Interviewer: What chemical problem does this site pose?

Designer: The target, a helix-turn-helix domain-containing protein, mixes many arginines with exposed tyrosines and leucines, so a binder faces both positive charge and greasy surface. Every structure and binding effect here is a computed prediction, not a measurement.

Interviewer: The target sequence is: MLSIGTMAKRTGTKVQTIRYYEQIGLMPEPGRTDGGQRRYGDAELDRLAFIRHSRELGFSLEAIRELLDLSDTPEKSCAQIDAVAQRQLREVEARIARLQSLEAELRRMIGECHSDRVADCRILEVLRDHEECLSDHKGPAL

The starting binder, our first parent, is: QKLSPLQILKLLNYMEAMMEALDEMLDDDDDDDDDDDDDAAILRAYFEIEKAANEIERRYFAQ

Backbone model:
Amino acid sequence: MLSIGTMAKRTGTKVQTIRYYEQIGLMPEPGRTDGGQRRYGDAELDRLAFIRHSRELGFSLEAIRELLDLSDTPEKSCAQIDAVAQRQLREVEARIARLQSLEAELRRMIGECHSDRVADCRILEVLRDHEECLSDHKGPAL
Amino acid sequence: QKLSPLQILKLLNYMEAMMEALDEMLDDDDDDDDDDDDDAAILRAYFEIEKAANEIERRYFAQ
């Protein structure tokens, strides 16, 4: 039987996130010792690892709940799993389109900046309208 | 009242920065005997922002 700390280390999932998954029903209520400490078996470790891996691929919690419900019901057809995966693919395509929109804007700014003068620079004109530093876009390690 | 493409990109960047800040507020040294702390509120906010960001991205950038 594993502690919550061992579950966290083995899956790369914070202890607080494991407790949250239990609160929202994504993880089952664990067994407890006489002292009230959470204890986990291999089935819970496998389930948490599946959740973590699905999160790393960008699945929402709602999509993961669908996958877990389908996995728990082996008589259901693979077509339902395919539908969840196809929705995820559409999410990825939207994310690609978002990045392509940024690429197009940068190419436009670069193509318009032909002057030797800083006052005439289109890149500076556009950046002055938005003024903030470009954000560092990294997904969190959840 | 449509947002420009650059306004949408900026909004999504801010939402992702807020998610990172929320994740950073979680304490690595927590134990397992407290089910009713502020961590649940932080994580609820994190996933609600993620859901909203995905919806905005889908509405503007999906086919």

Is this 63-residue binder improved by Asn13 to His, Glu16 to Leu, Phe47 to Tyr and Phe61 to Val?

Designer: It appears not; predicted binding worsens. Positions 13 and 16 lose their hydrogen bond and salt bridge to target Arg98, and Val61 covers less than the ring did. Tyr47 adds a hydrogen bond to target Tyr21 but leaves Arg55, and the pose shifts.

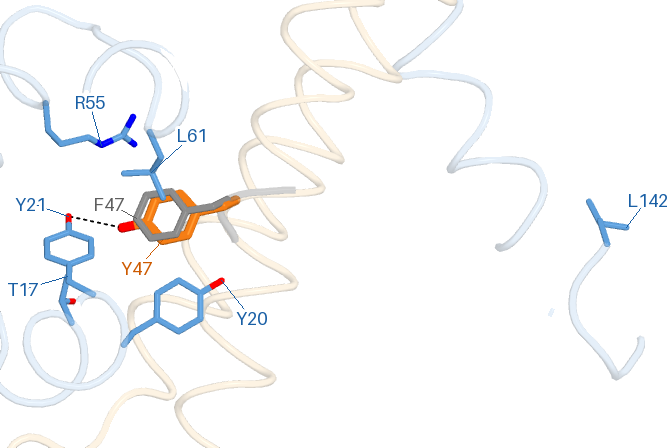
Phe47 to Tyr near target Tyr20, Tyr21 and Arg55, with the old side chain gray, the new orange and target residues blue. Dashes in these pictures mark polar contacts in a single prediction; some don't hold up in repeat predictions, and the text doesn't count them.

Interviewer: Would ordering Asp28 to Glu, Asp31 to Glu, Leu43 to Arg and Asn54 to Ala give me a better binder?

Designer: No, a far worse one is predicted. Leu43 lay against target Gln16 and Tyr20; arginine there approaches target Lys14, probably bringing repulsion. Ala54 cannot keep the hydrogen bond to target Arg95.

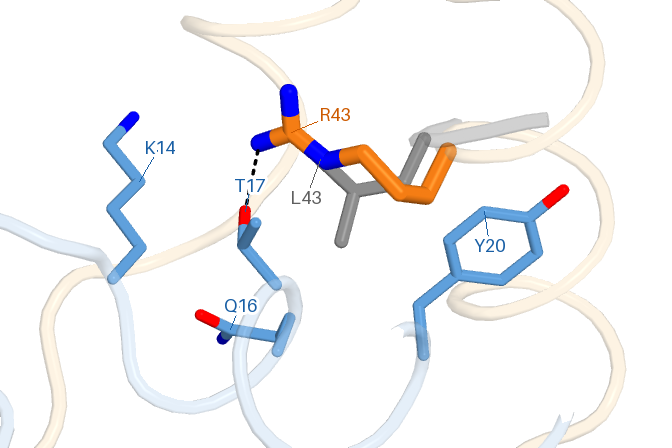
Leu43 to Arg near target Lys14, Thr17 and Tyr20.

Interviewer: If Leu6 to Ile, Glu20 to Leu, Asp33 to Glu and Phe47 to Leu were the only differences, would binding remain the same?

Designer: No, it is expected to decrease sharply. Leu47 no longer reaches target Arg55, and Ile6 only grazes target Glu105. Glu33 gains salt bridges while other loop acids lose theirs.

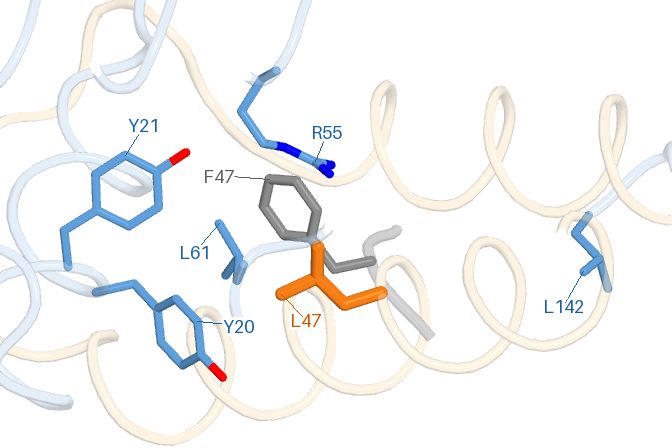
Phe47 to Leu near target Tyr20, Arg55 and Leu61.

Interviewer: What verdict would you give Leu26 to Met, Tyr46 to Phe, Glu50 to Asp and Glu57 to Asp?

Designer: Strongly unfavorable in prediction, with no reliable pose. Glu50 paired with target Arg55, and Glu57 with Arg95 and Arg98. Aspartate keeps the charge but may fall short.

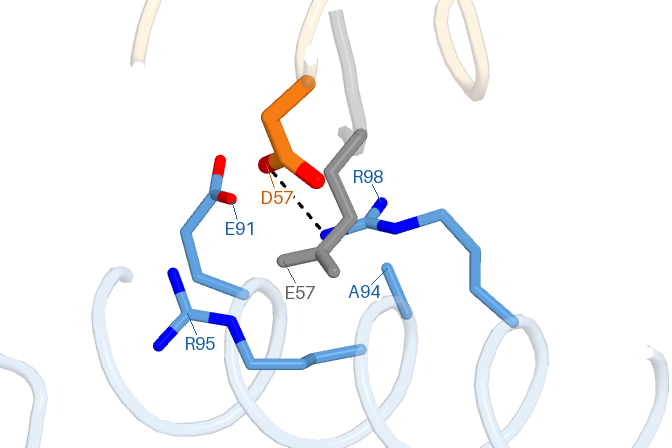
Glu57 to Asp near target Arg95 and Arg98.

Interviewer: Are Asp32 to Ala, Asp35 to Asn, Leu43 to Asn and Tyr46 to Phe worth it?

Designer: Probably not; binding is predicted to fall. Neutral Asn35 loses the salt bridge to target Arg38. Asn43 hydrogen-bonds to target Thr17 but gives up leucine's packing against Gln16.

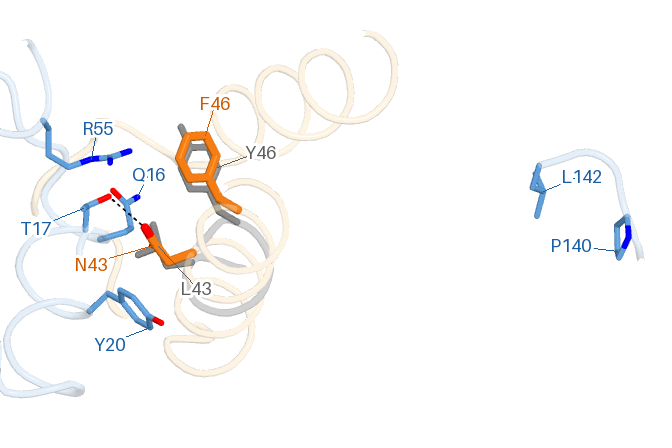
Leu43 to Asn and Tyr46 to Phe near target Thr17, Tyr20 and Arg55.

Interviewer: Do Asn13 to Asp, Leu26 to Ile, Asp34 to Arg and Phe61 to Leu improve it?

Designer: Apparently not; modelled binding is much worse. Phe61 spanned target Ala94, Ala97, Arg98 and Ser101, whereas leucine only brushes Arg98. Asp13 and Arg34 hold no stable contact, and the binder shifts.

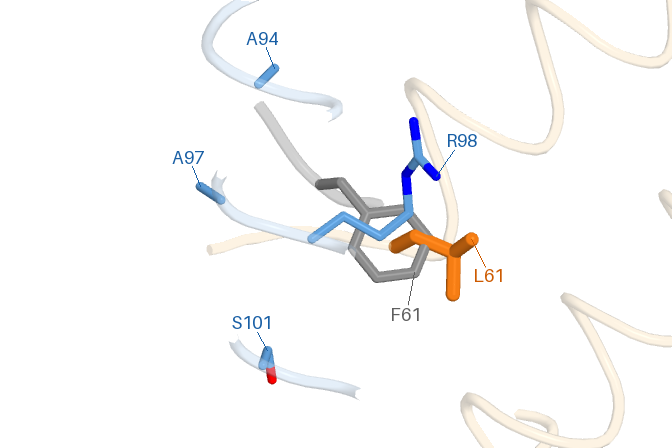
Phe61 to Leu near target Ala94, Ala97 and Arg98.

Interviewer: Would ordering Tyr14 to Glu, Asp23 to Glu, Asp30 to Glu and Asp32 to Glu get me something better?

Designer: No, a roughly equivalent binder is predicted. Position 14 makes no lasting contact either way. Positions 23 and 30 lose salt bridges to target Lys14 and Arg19, suggesting those pairs are dispensable.

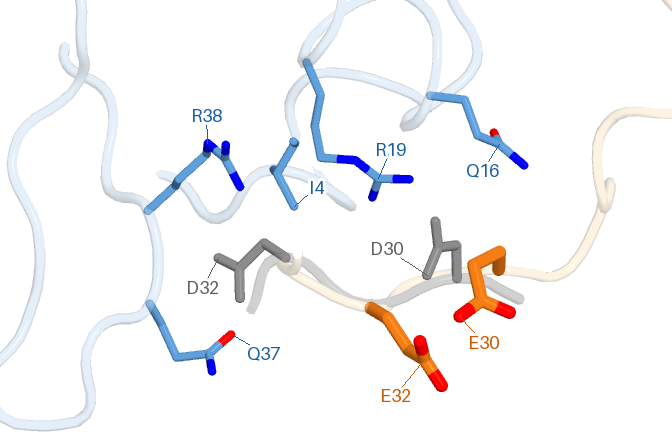
Asp32 to Glu and Asp30 to Glu near target Gln16, Arg19 and Arg38.

Interviewer: With Asn13 to Val, Asp35 to Gln, Asp39 to Thr and Glu50 to Met, would binding hold steady?

Designer: No, a large decrease is predicted. Removing three acids breaks salt bridges to target Arg38, Arg19 and Arg55. Val13 cannot replace the hydrogen bond to target Arg98, and the pose moves.

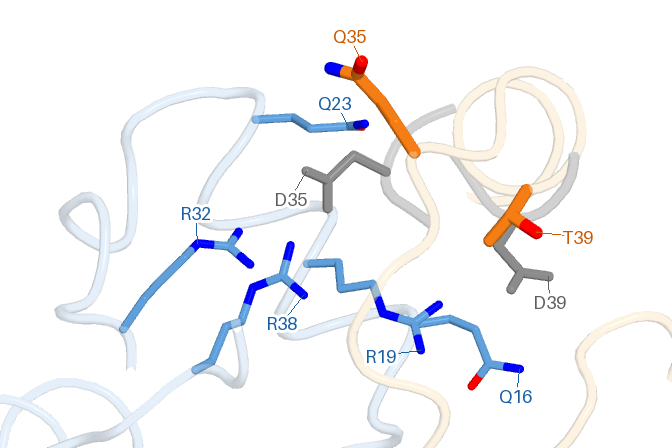
Asp35 to Gln and Asp39 to Thr near target Arg19 and Arg38.

Interviewer: Your verdict on Asp30 to Glu, Arg44 to Ile, Glu57 to Phe and Phe61 to Trp?

Designer: Unfavorable; computed binding goes down. Phe57 touches target Arg95 but forfeits both salt bridges. The bulkier Trp61 reaches target Leu102 and leaves Ala94 and Ala97 as the binder repositions.

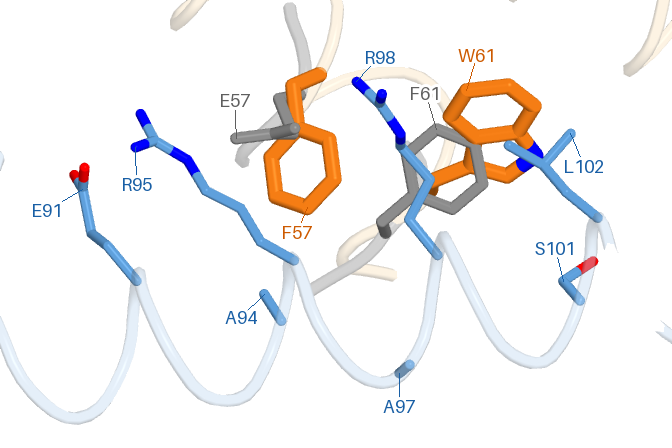
Phe61 to Trp and Glu57 to Phe near target Arg95, Arg98 and Leu102.

Interviewer: I'm considering Leu26 to Ile, Asp35 to Leu, Leu43 to Glu and Arg58 to Lys. Worth it?

Designer: Probably not; a steep fall is predicted. Leu35 trades its salt bridge for packing around target Tyr20, and Glu43 puts charge beside that ring, which may suit it poorly. Lys58 still pairs with target Glu91, but in the shifted pose binder Glu16 loses target Arg98.

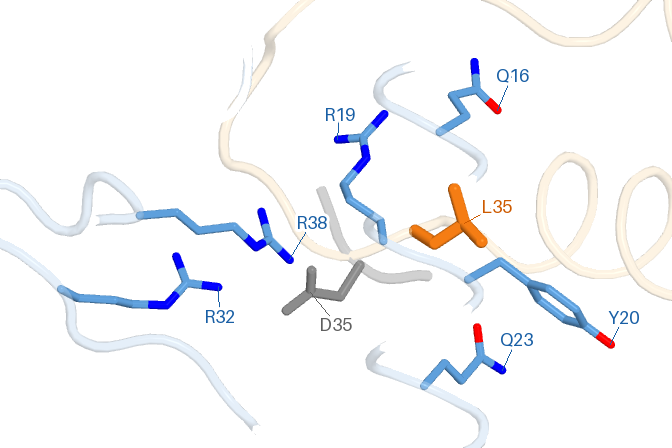
Asp35 to Leu near target Arg19, Tyr20 and Arg38.

Interviewer: Is the parent improved by Leu12 to Ile, Glu16 to Asp, Glu50 to Gly and Glu57 to Ala?

Designer: It appears not; predicted binding is far worse, and placement is uncertain. Three mutations alter side chains that met target Arg98. Gly50 removes the partner of target Arg55 and may loosen the binder's helix.

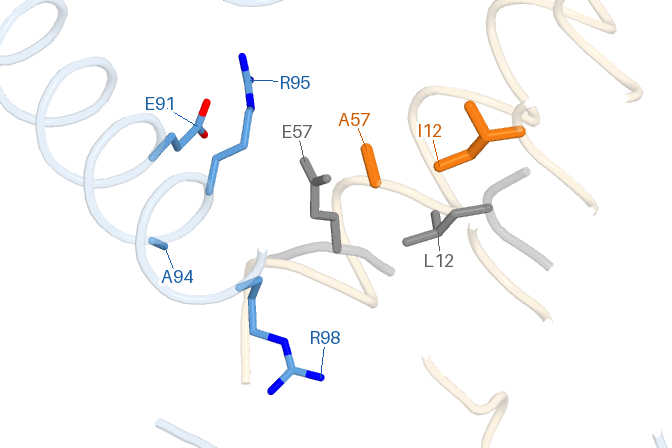
Glu57 to Ala and Leu12 to Ile near target Arg95 and Arg98.

Interviewer: Would I get a better binder by ordering Gln7 to Glu, Leu12 to Val, Asp32 to Pro and Asp34 to Gly?

Designer: No, about the same is expected, despite a shifted pose. Val12 still rests on target Arg98. Asp32 bonded to target Arg38 through its backbone, and proline does too, so that acid may be unnecessary.

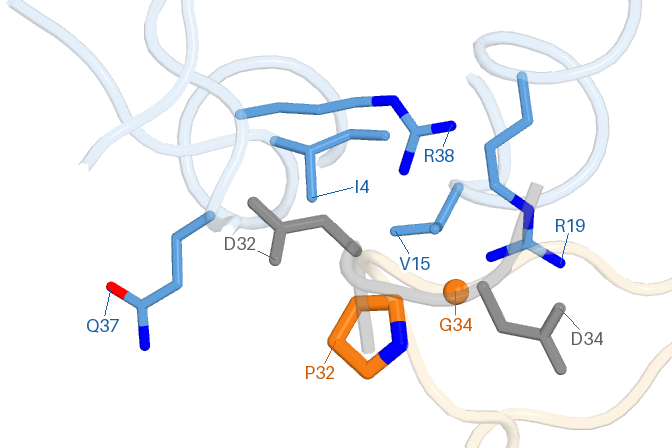
Asp32 to Pro and Asp34 to Gly near target Arg19 and Arg38.

Interviewer: Would binding stay level with Asp27 to Glu, Asp35 to Ser, Leu43 to Thr and Glu50 to Ala?

Designer: No, it is predicted to drop greatly, without a dependable pose. The acids that met target Arg38 and Arg55 are gone, and threonine offers target Tyr20 less hydrocarbon than leucine.

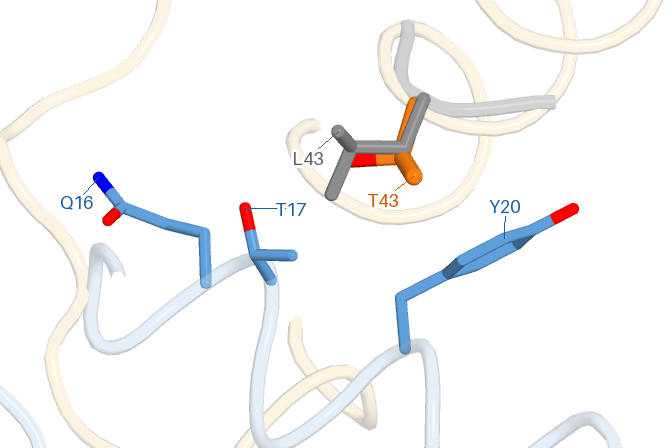
Leu43 to Thr, laid onto the parent's pose, near target Gln16 and Tyr20.

Interviewer: How would you judge Asp34 to Gly, Ala40 to Met, Asn54 to Arg and Ala62 to Gly?

Designer: Favorable; predicted binding goes up. Ala40 hardly reached the target, while methionine lies across its Gln16, Arg19, Tyr20 and Gln23. Arg54 replaces a hydrogen bond to target Arg95 with one to the Gly58 backbone and takes over binder Arg58's salt bridge to target Glu91, despite positive neighbors. Either mutation could explain the gain. This design becomes the parent.

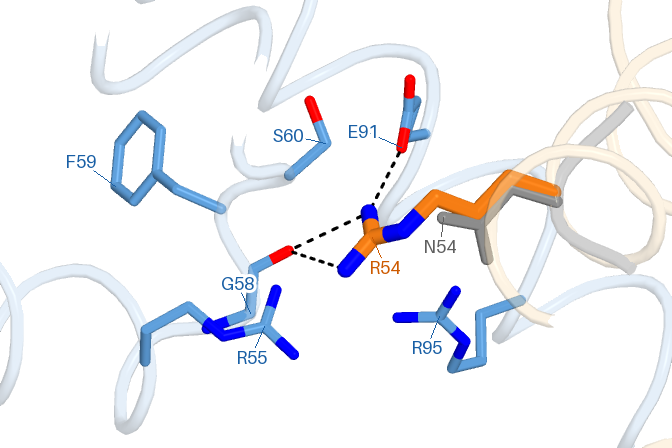
Asn54 to Arg near target Gly58, Ser60 and Glu91.

Interviewer: Are Leu9 to Val, Leu26 to Tyr, Asp39 to Glu and Lys51 to Leu worth making?

Designer: Probably not; a large loss is predicted, and no convincing pose emerges. Valine may be too short for target Arg98, Ser101 and Leu102, which Leu9 covered, but there are no new contacts to confirm that.

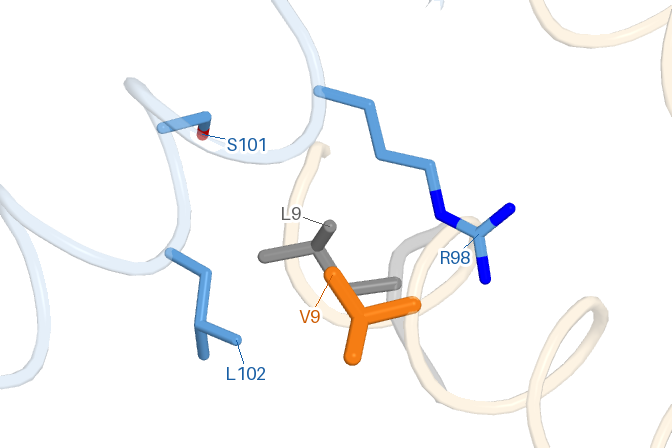
Leu9 to Val, laid onto the parent's pose, near target Arg98, Ser101 and Leu102.

Interviewer: Do Leu6 to Met, Leu9 to Ile, Lys10 to Met and Arg58 to Met improve the parent?

Designer: It appears so; modelled binding rises. Where their predecessors made only glancing contact, Met6 settles against target Leu102 and Glu105, Met10 against His130, and Met58 against Arg90 and Glu91. Ile9 leaves target Arg98 but keeps Ser101 and Leu102. The added packing plausibly helps, and all four mutations carry forward.

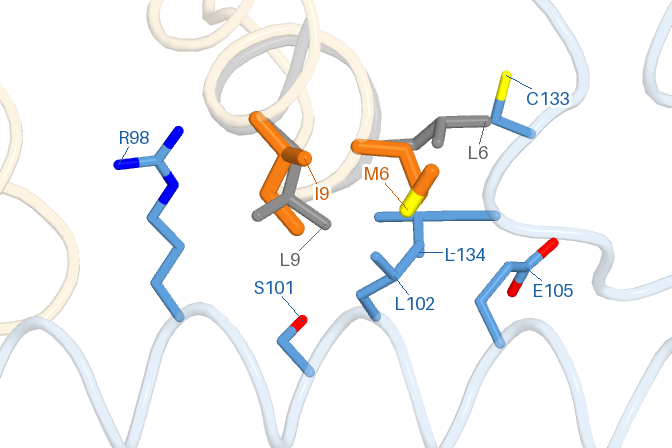
Leu9 to Ile and Leu6 to Met near target Ser101, Leu102 and Glu105.

Interviewer: Would ordering Asp29 to Asn, Asp30 to Glu, Asp39 to Val and Phe61 to Ala give me a better binder?

Designer: No, a much worse one is predicted. The first three change few contacts, but Ala61 gives up the ring's packing on target Ala94, Ala97 and Arg98. Binder Met6, Met10 and Glu16 also lose contacts.

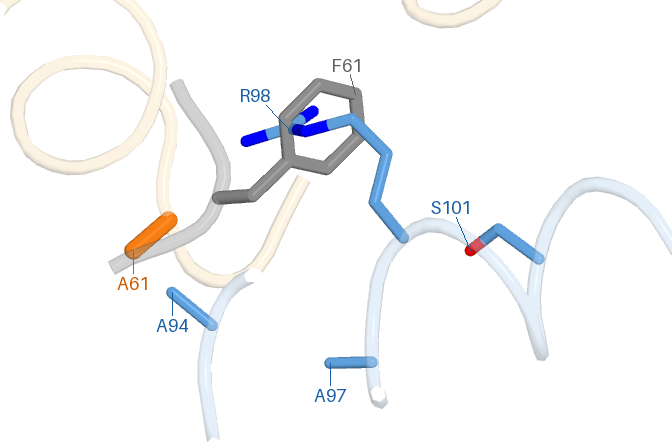
Phe61 to Ala near target Ala94, Ala97 and Arg98.

Interviewer: Which design is best overall?

Designer: The one carrying Met6, Ile9, Met10, Gly34, Met40, Arg54, Met58 and Gly62. It is predicted to bind better than the start, with a confidently modelled interface.

Its sequence is: QKLSPMQIIMLLNYMEAMMEALDEMLDDDDDDDGDDDDDMAILRAYFEIEKAAREIEMRYFGQ

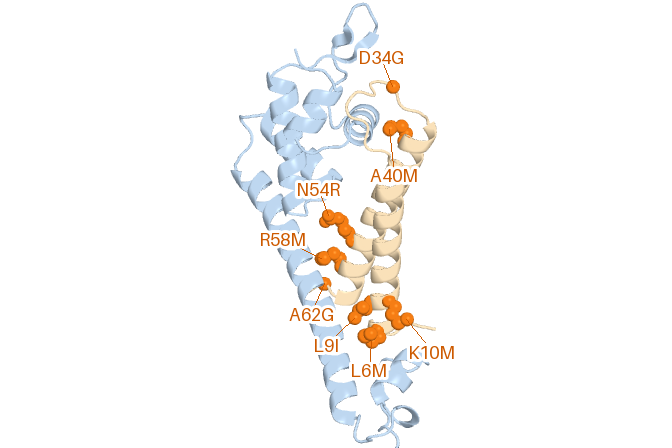
The final complex, with the target pale blue, the binder pale orange and side chains differing from the start as orange spheres.

Interviewer: What does this target want from a binder?

Designer: Mutations came in groups, so individual roles are inferred. The predictions favor polar partners for the target's arginines: Asn13, Glu16 and Glu57 around Arg98, and Glu50 at Arg55. They favor Leu43 and Phe47 against target Tyr20, and Phe61 over target Ala94 to Arg98. Long, flexible side chains suit the edges, with methionines at binder positions 6, 10, 40 and 58, and Arg54 reaching target Glu91.

They argue against shortening or neutralizing those glutamates, making position 43 polar, or replacing either phenylalanine. The binder's acidic loop tolerates changes at 30, 32 and 34, but every design altering Asp35 or Asp39 is predicted to bind worse.